Client: What stands out on this target, a calcineurin-like phosphoesterase domain-containing protein from Anaeromicrobium, is a phenylalanine on a helix near its start, with isoleucines around it and a lysine and an arginine close by. The binder is an 80-residue minibinder.

The target sequence: MVNIKKIFSHIIGNIYIPKYILHINDPILLHISDTPTILYGPIKRLIHEINPTYIVHTGDLVDNIKLEIYPSKIASYSSSLPKLINILESSKALEVYIGLGNHDKKEVVQNLCNRSILIDSCSKVNIRGISMNIGHFPKRVALNPTTFNLFGHSVEIKTHEKNGHIFLNGITGINIINLNTLDVHILSYPYGTDDIRMRRSRIGF

The starting binder: GEPTDAESFRSGRRFYEVVQRARAARSRRERRALYAEFIEELPDAAVSHLYEVVLPSSDRSLRRMLLRLLARRARRRRRR

Structure prediction before any mutation:
Amino acid sequence: MVNIKKIFSHIIGNIYIPKYILHINDPILLHISDTPTILYGPIKRLIHEINPTYIVHTGDLVDNIKLEIYPSKIASYSSSLPKLINILESSKALEVYIGLGNHDKKEVVQNLCNRSILIDSCSKVNIRGISMNIGHFPKRVALNPTTFNLFGHSVEIKTHEKNGHIFLNGITGINIINLNTLDVHILSYPYGTDDIRMRRSRIGF
Amino acid sequence: GEPTDAESFRSGRRFYEVVQRARAARSRRERRALYAEFIEELPDAAVSHLYEVVLPSSDRSLRRMLLRLLARRARRRRRR
Repeated sequence: MVNIKKIFSHIIGNIYIPKYILHINDPILLHISDTPTILYGPIKRLIHEINPTYIVHTGDLVDNIKLEIYPSKIASYSSSLPKLINILESSKALEVYIGLGNHDKKEVVQNLCNRSILIDSCSKVNIRGISMNIGHFPKRVALNPTTFNLFGHSVEIKTHEKNGHIFLNGITGINIINLNTLDVHILSYPYGTDDIRMRRSRIGF
Repeated sequence: GEPTDAESFRSGRRFYEVVQRARAARSRRERRALYAEFIEELPDAAVSHLYEVVLPSSDRSLRRMLLRLLARRARRRRRR
């Protein structure tokens, strides 16, 4: 059966949230990555509706600004970033983790964060007894894998499972981990999200 | 009732086409005309689904325009 609400939602830039996600009573972890500013509104709504216990952003926080390529855009980056940090930190999440990407400026992120835990390269954290490897770059995350391995950066390295390790790409999907059952639910980003990410990359290099 | 799968697919394809044309439009009047045509053509079964999708939208300009057009359609239907 065709889901007309999902279709309409994605056409106008919303994140479609299936009803079964809203009925999860277990603690959940939300994993997102490489977020252009156009996604900040939809992400705020998503967080409000699903109320995650943990939030992980695996970097490139203002992804319509390729700061590594265009360092002169630091003012635009700095003016955009507070909205996202406020969305994440005003949530009811117990912990917020931010893995810094190649287009992030550590000093700017650090100055804006009041409670978020910044991860410079790659770090293993324990969340409710579950080992989580968090970083922006998939190759860094894959060197010493844990139960869950959360990354972004590349659309080419897919979400997969290998040798009992689960690898979640936050650029290709919005990942939700049920922390009691260890089930993974993946929501789609709206239409055009990848075009915004890739267009800046192709133009720059 | 609920829209059929065929109605849902056609309505989705039409909405995608209308949004793309509206992005290319040079005036608000042209954009409004494109959305008005789509909303008039929309099957009755799909109308409530569009309302539900538009209400939480972060795009305030698009939300306002679409809600006004949906309300106008509802008003015209009452006159019949």

Consultant: That phenylalanine is the target's F8. Binder helices 1 and 3 both lean on it, helix 1 also runs along the target's I11 and I12, and the binder's E52 pairs its charge with the target's K5. Bear in mind that a model's score of the interface stands behind every binding effect here, and the structures are computed too; nothing is measured.

Client: Round one pairs Y16L with P56T. On helix 1, Y16 touches the target's I11; on helix 3, P56 rests against the target's R45. Is the pair a neutral change as far as binding goes?

Consultant: No, it's predicted to be beneficial, by a plain margin. L16 keeps I11 and adds the target's Y191, while T56 stays against R45 and gains a hydrogen bond to the target's N14. Threonine has a hydroxyl that proline lacks, which may help, but the two changes can't be credited separately. Both join the baseline.

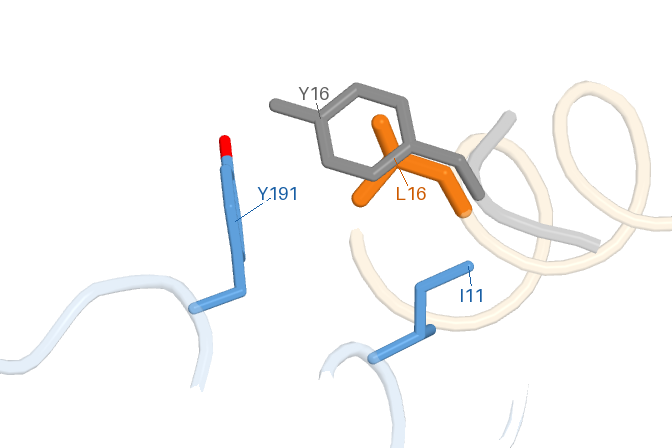
Y16L beside the target's I11 and Y191, with the old side chain in gray, the new one in orange and the target's residues in blue. Each close-up shows one of several predicted models, with close polar atoms joined by dashes; the text follows the consensus of the predictions, so the two can differ.

Client: Next, H49W. H49 is on helix 3, against the target's I4 and K5. Is the H49W variant going to bind the target worse?

Consultant: Yes, much worse, by prediction. The model doesn't settle on a trustworthy arrangement, so there are no new contacts to read. Tryptophan is much bulkier than histidine, and lack of room is a reasonable guess. The baseline keeps H49.

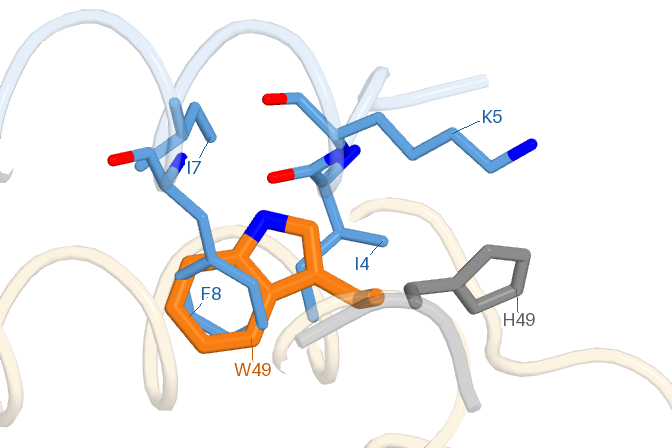
H49W laid onto the baseline's pose, near the target's I4, K5, I7 and F8.

Client: Now three together: F9L, V53A and S58T. F9, on helix 1, has no steady contact. V53, on helix 3, touches the target's K5, F8 and S9, and its backbone hydrogen-bonds to N14. S58, in the loop after helix 3, touches G41 and P42, and its side chain hydrogen-bonds to G41's backbone. Does the trio favour binding or disfavour it?

Consultant: It favours it, plainly, according to the model. L9 now reaches the target's V2, and H49 reaches F8 as well. Yet A53 keeps only F8 and S9, and T58 only G41, so both hydrogen bonds drop out of this model. The greasy contact between L9 and V2 may be part of the gain, but nothing isolates it. All three changes enter the baseline.

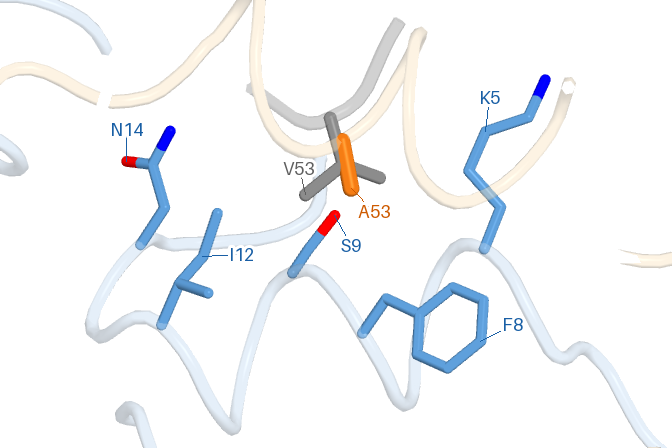
V53A beside the target's K5, F8, S9, I12 and N14.

Client: Then G12W with A46Y. G12, on helix 1, only grazes the target's I7, F8 and I11; A46, on helix 3, sits against F8. Would this pair be a gain or a loss for binding to the target?

Consultant: A loss, and a large one, as modelled. No dependable pose comes out, so the new contacts are unknown. Both changes put a large aromatic ring where a very small residue was, and crowding is the likely trouble, though either one could be to blame. The baseline is unchanged.

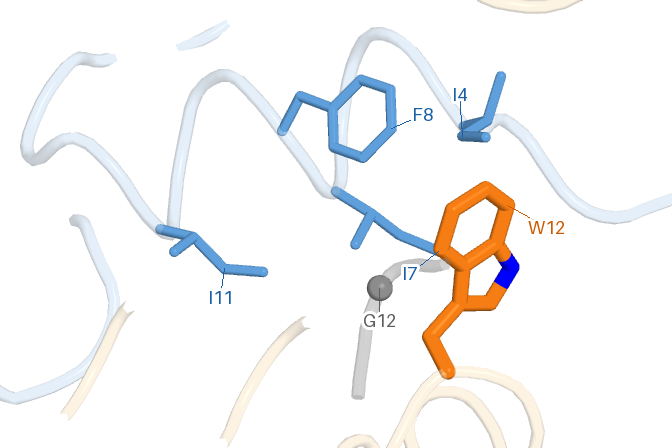
G12W laid onto the baseline's pose, near the target's I4, I7, F8 and I11.

Client: F15L is on its own. F15 sits mid-helix 1, against the target's F8, I11 and I12. What is the expected affinity change for the F15L variant?

Consultant: An increase, a plain one. L15 touches the same three residues. Elsewhere, V19 picks up the target's Y191 and L62 lets go of I12. Leucine is smaller but just as greasy, so it may simply fit this patch better; the contact list alone doesn't prove it. L15 goes into the baseline.

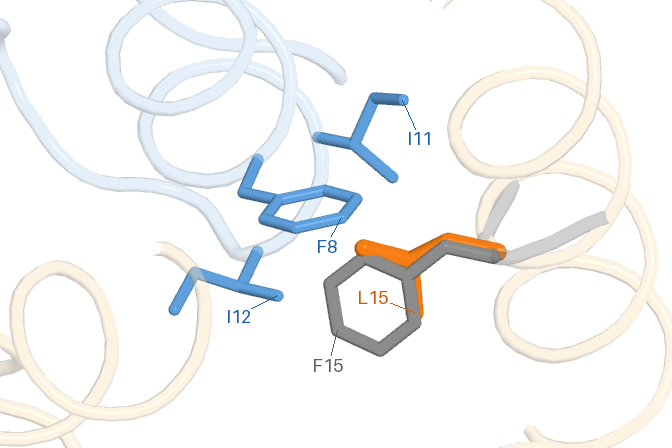
F15L beside the target's F8, I11 and I12.

Client: S57R is in the loop after helix 3, where S57 makes only slight contact with the target's N14. Predict the outcome of S57R on complex formation with the target.

Consultant: Complex formation is predicted to be disfavoured, plainly though not drastically. R57 actually gains contacts: it touches the target's I12, and its side chain hydrogen-bonds to I12's backbone. So the contacts don't explain the loss. Arginine is far larger than serine, and the spot may not tolerate the size. S57 stays in the baseline.

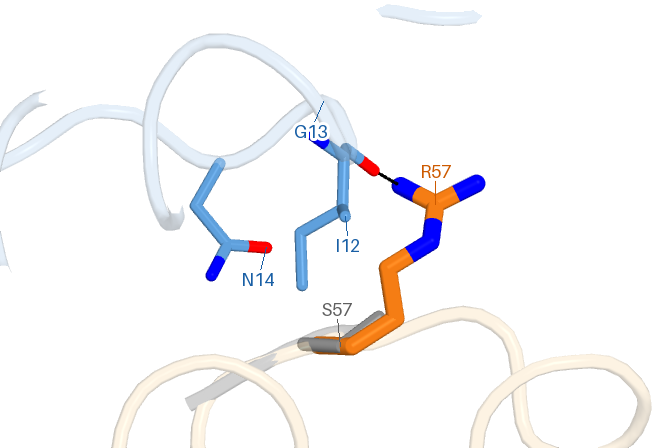
S57R beside the target's I12, G13 and N14.

Client: Another trio: L9K, E52I and T58I. L9 touches the target's V2. E52, on helix 3, touches K5 and forms a salt bridge with it. T58 touches G41 and R45. Is this a neutral change as far as binding goes?

Consultant: No, it's detrimental, strongly so in the prediction. K9 still touches V2, but I52 has no steady contact, and I58 trades R45 for P42. R23 gains the target's G204. Isoleucine can't pair with a charged lysine, so losing the E52 salt bridge is a plausible contributor, with the other two changes not ruled out. None is carried forward.

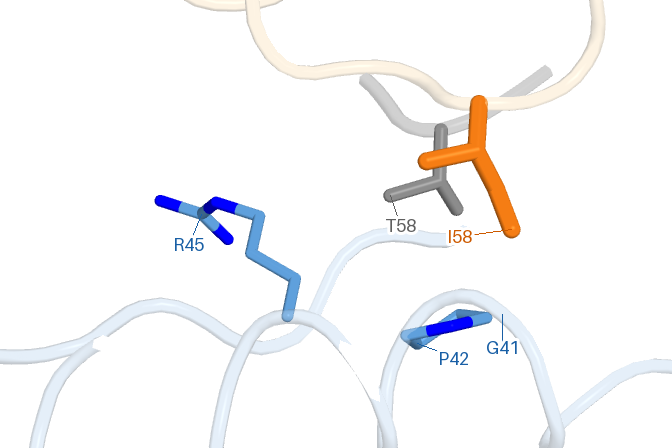
T58I beside the target's G41, P42 and R45.

Client: Back to the loop with S57Y. The baseline's S57 still only grazes N14. Is the S57Y variant going to bind the target worse?

Consultant: Yes, the model expects it to be much worse. Again contacts are gained: Y57 touches the target's I12, G13 and N14, its side chain hydrogen-bonds to I12's backbone, and T56 forms a backbone hydrogen bond to N14. More contact doesn't mean better predicted binding here. Tyrosine and arginine share little except size, which again points to limited room. S57 remains.

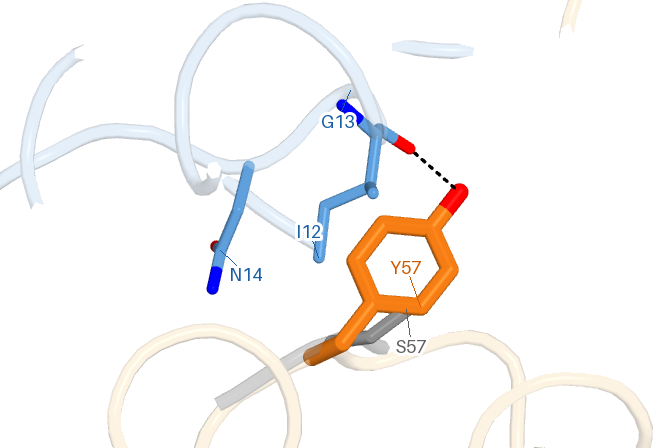
S57Y beside the target's I12, G13 and N14.

Client: V19Y comes with H49S. V19, on helix 1, touches the target's I11 and Y191; H49 touches I4 and F8. Does the pair favour binding or disfavour it?

Consultant: It disfavours it, by a plain margin in the prediction. Y19 keeps both its partners and adds I12. S49 keeps F8 and meets K5, but loses I4. Serine is small and polar, a poor match for an isoleucine, so that loss may matter; the pair can't be separated, though. The baseline keeps V19 and H49.

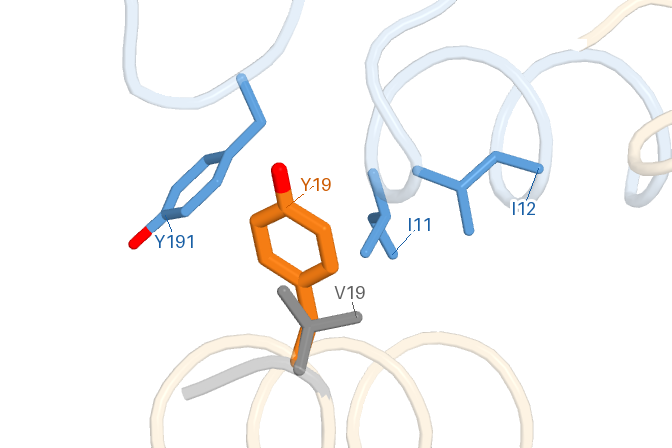
V19Y beside the target's I11, I12 and Y191.

Client: Next are P3E, G12E and L15Y. P3, in the loop before helix 1, touches the target's I4. G12 grazes I7, F8 and I11, and L15 covers F8, I11 and I12. Would the three be a gain or a loss for binding to the target?

Consultant: A loss, predicted to be large. The pose can't be trusted, so there are no replacement contacts to describe. Two of the changes bring negative charge towards greasy target residues, which is a likely handicap, but L15Y could equally be at fault. The baseline holds.

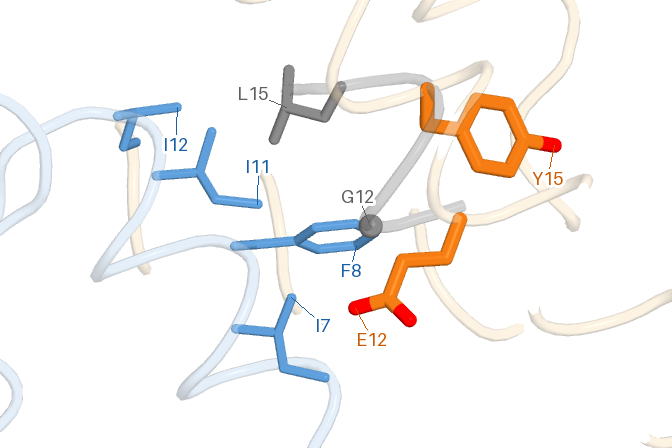
L15Y and G12E laid onto the baseline's pose, near the target's I7, F8, I11 and I12.

Client: And S11E, L15M and R23H, all on helix 1? S11 touches F8, L15 touches F8, I11 and I12, and R23 forms a salt bridge with the target's D195. What is the expected affinity change?

Consultant: A decrease, and a large one. E11 has no steady contact, M15 sits on I4 and I7 instead, H23 touches Y191, and L16 loses I11. The salt bridge to D195 is gone, which probably costs something, but no single change can be blamed. The baseline stays as it is.

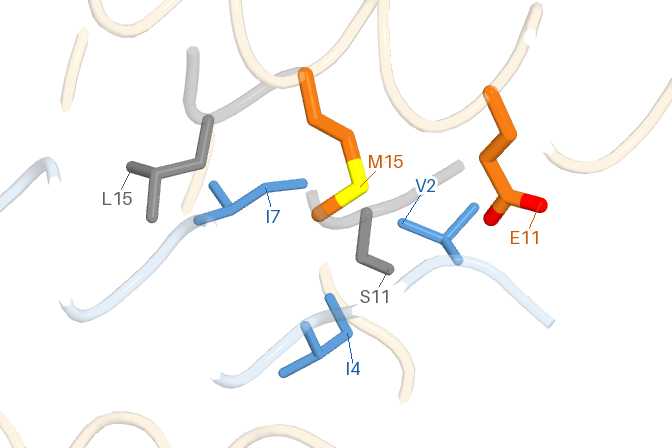
L15M and S11E near the target's V2, I4 and I7, with the old binder laid onto the new pose.

Client: L9R goes with F38H. L9 touches V2, and F38, on helix 2, only brushes F8. Predict the outcome of the pair on complex formation with the target.

Consultant: Complex formation is predicted to be strongly disfavoured. There is no reliable pose, so the contacts can't say why. Both changes replace a greasy side chain with a more polar one near greasy target residues, a probable mismatch, but their shares are unknown. L9 and F38 stay.

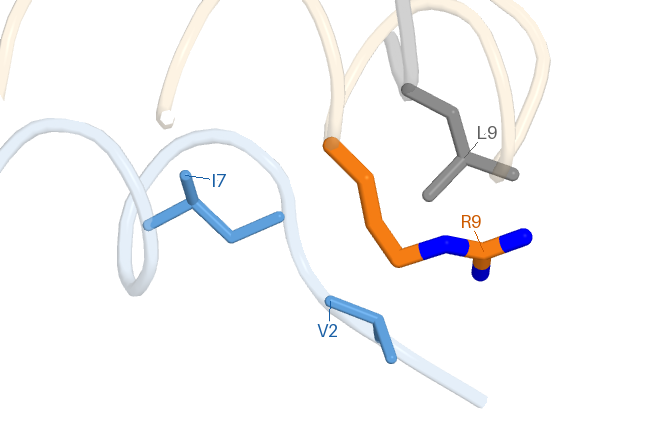
L9R near the target's V2 and I7.

Client: L16V alone, then. L16 touches I11 and Y191. Is L16V a neutral change as far as binding goes?

Consultant: Yes, neutral, as far as the model can tell. V16 touches the same two residues. D5 loses the target's M1 and L15 loses I12, without a visible penalty. Valine is only slightly smaller and equally greasy, which fits the result. With nothing gained, the baseline keeps L16.

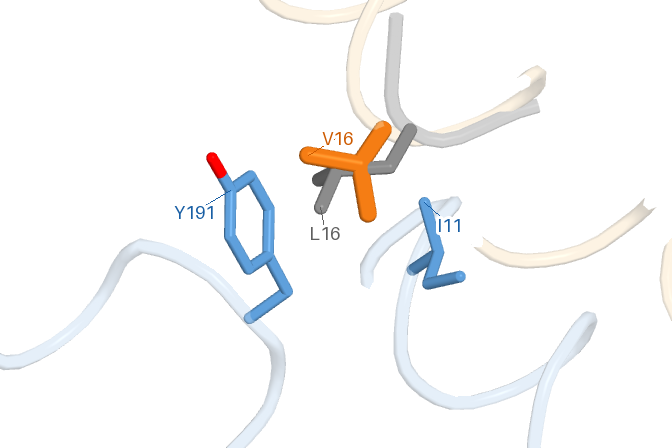
L16V beside the target's I11 and Y191.

Client: S8R is near the start of helix 1, where S8 touches V2 and I4. Is the S8R variant going to bind the target worse?

Consultant: Yes, much worse, by prediction. R8 keeps both residues and adds M1, while P3 loses I4. A long, charged side chain among greasy residues is the likely problem, and since S8R is the only change, the predicted loss belongs to it. S8 stays in the baseline.

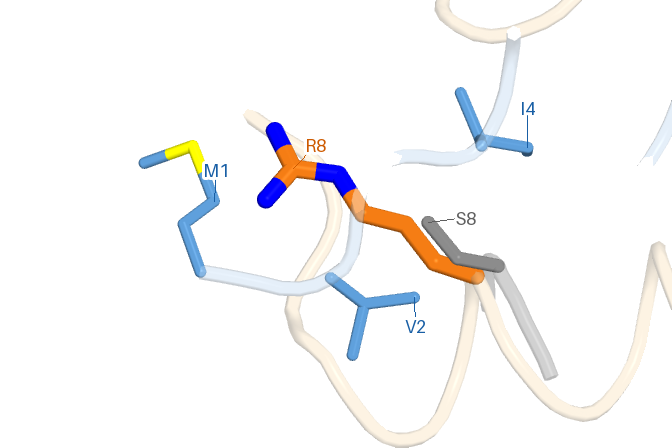
S8R beside the target's M1, V2 and I4.

Client: Three subtle ones: L16M, L42I and V54L. L16 touches I11 and Y191. L42, in the loop before helix 3, grazes F8, and V54, on helix 3, grazes I12. Does the trio favour binding or disfavour it?

Consultant: It disfavours it, strongly, in the model's view. M16 keeps both partners, L54 now sits firmly on I12, and F38 gains F8, while I42 loses its slight contact and L15 loses I12. That last loss also occurs with L16V, which is neutral, so it's a weak explanation. The contacts don't account for so large a drop. The baseline is unchanged.

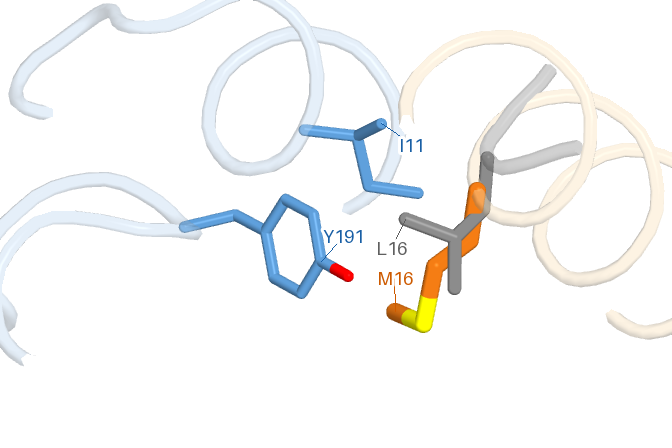
L16M beside the target's I11 and Y191.

Client: L15Y returns, now with A46W and L50Y. L15 covers F8, I11 and I12; A46 and L50, both on helix 3, touch F8. Would this be a gain or a loss for binding to the target?

Consultant: A loss, again predicted to be large. The model gives no pose worth reading. All three changes add a bulky aromatic ring around F8, and overcrowding is the natural suspicion, without showing which one does the harm. The baseline stands.

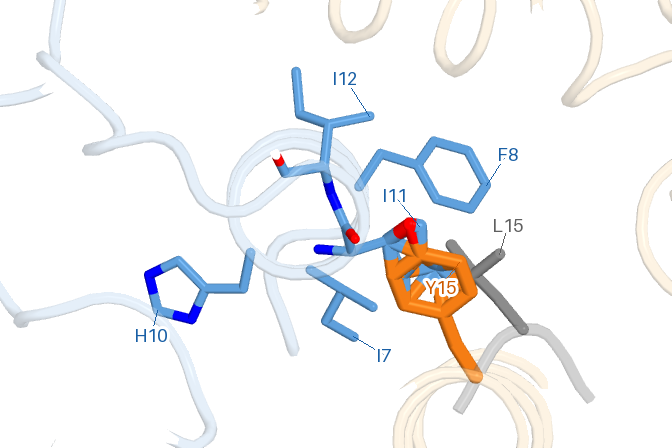
L15Y near the target's I7, F8, H10, I11 and I12.

Client: So which design comes out on top?

Consultant: The baseline as it now stands, carrying Y16L, P56T, F9L, V53A, S58T and F15L. It is predicted to bind far better than the starting design, and its modelled interface is a confident one. Whether it binds in reality is unknown.

The best design: GEPTDAESLRSGRRLLEVVQRARAARSRRERRALYAEFIEELPDAAVSHLYEAVLTSTDRSLRRMLLRLLARRARRRRRR

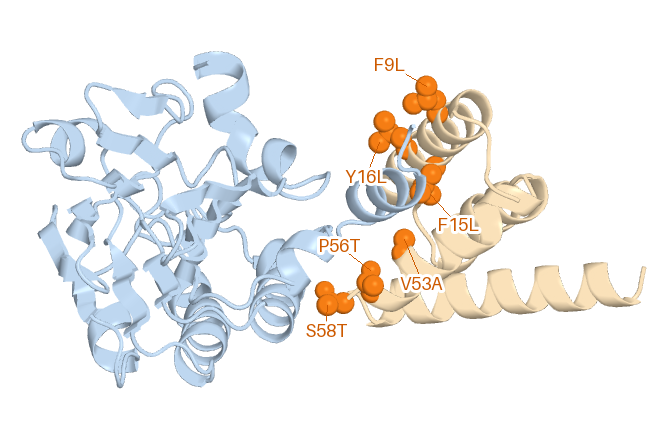
The whole complex, target in pale blue and binder in pale orange, with the side chains that differ from the start as orange spheres.

Client: What does this target want from a binder, then?

Consultant: The predictions favor a greasy, medium-sized face on helix 1. L15 covers the target's F8, I11 and I12, and leucine beats phenylalanine there when tested alone. L16 and V19 cover I11 and Y191; at 16, valine does as well as leucine. L9 suits V2, and both charged replacements there sit in groups that fare far worse.

Client: And where helix 3 meets F8?

Consultant: Keep it compact. A46, A53 and L50 lie against F8, and the larger aromatics at 46 and 50 appear only in failing groups, as do the bulky or charged replacements at G12. H49 looks worth keeping: tryptophan alone is much worse, and serine is worse in a pair.

Client: What about polar and charged positions?

Consultant: Keep E52 for K5 and R23 for D195; the groups that remove those salt bridges do badly, though other changes come with them. T56 offers a hydrogen bond to N14. Keep serine at 8 and 57, where the larger side chains tested alone are all predicted to hurt, even as they add contacts. In short, the predictions favor modest greasy residues over F8 and the isoleucines, opposite charges for K5 and D195, and no extra bulk where the fit is already close.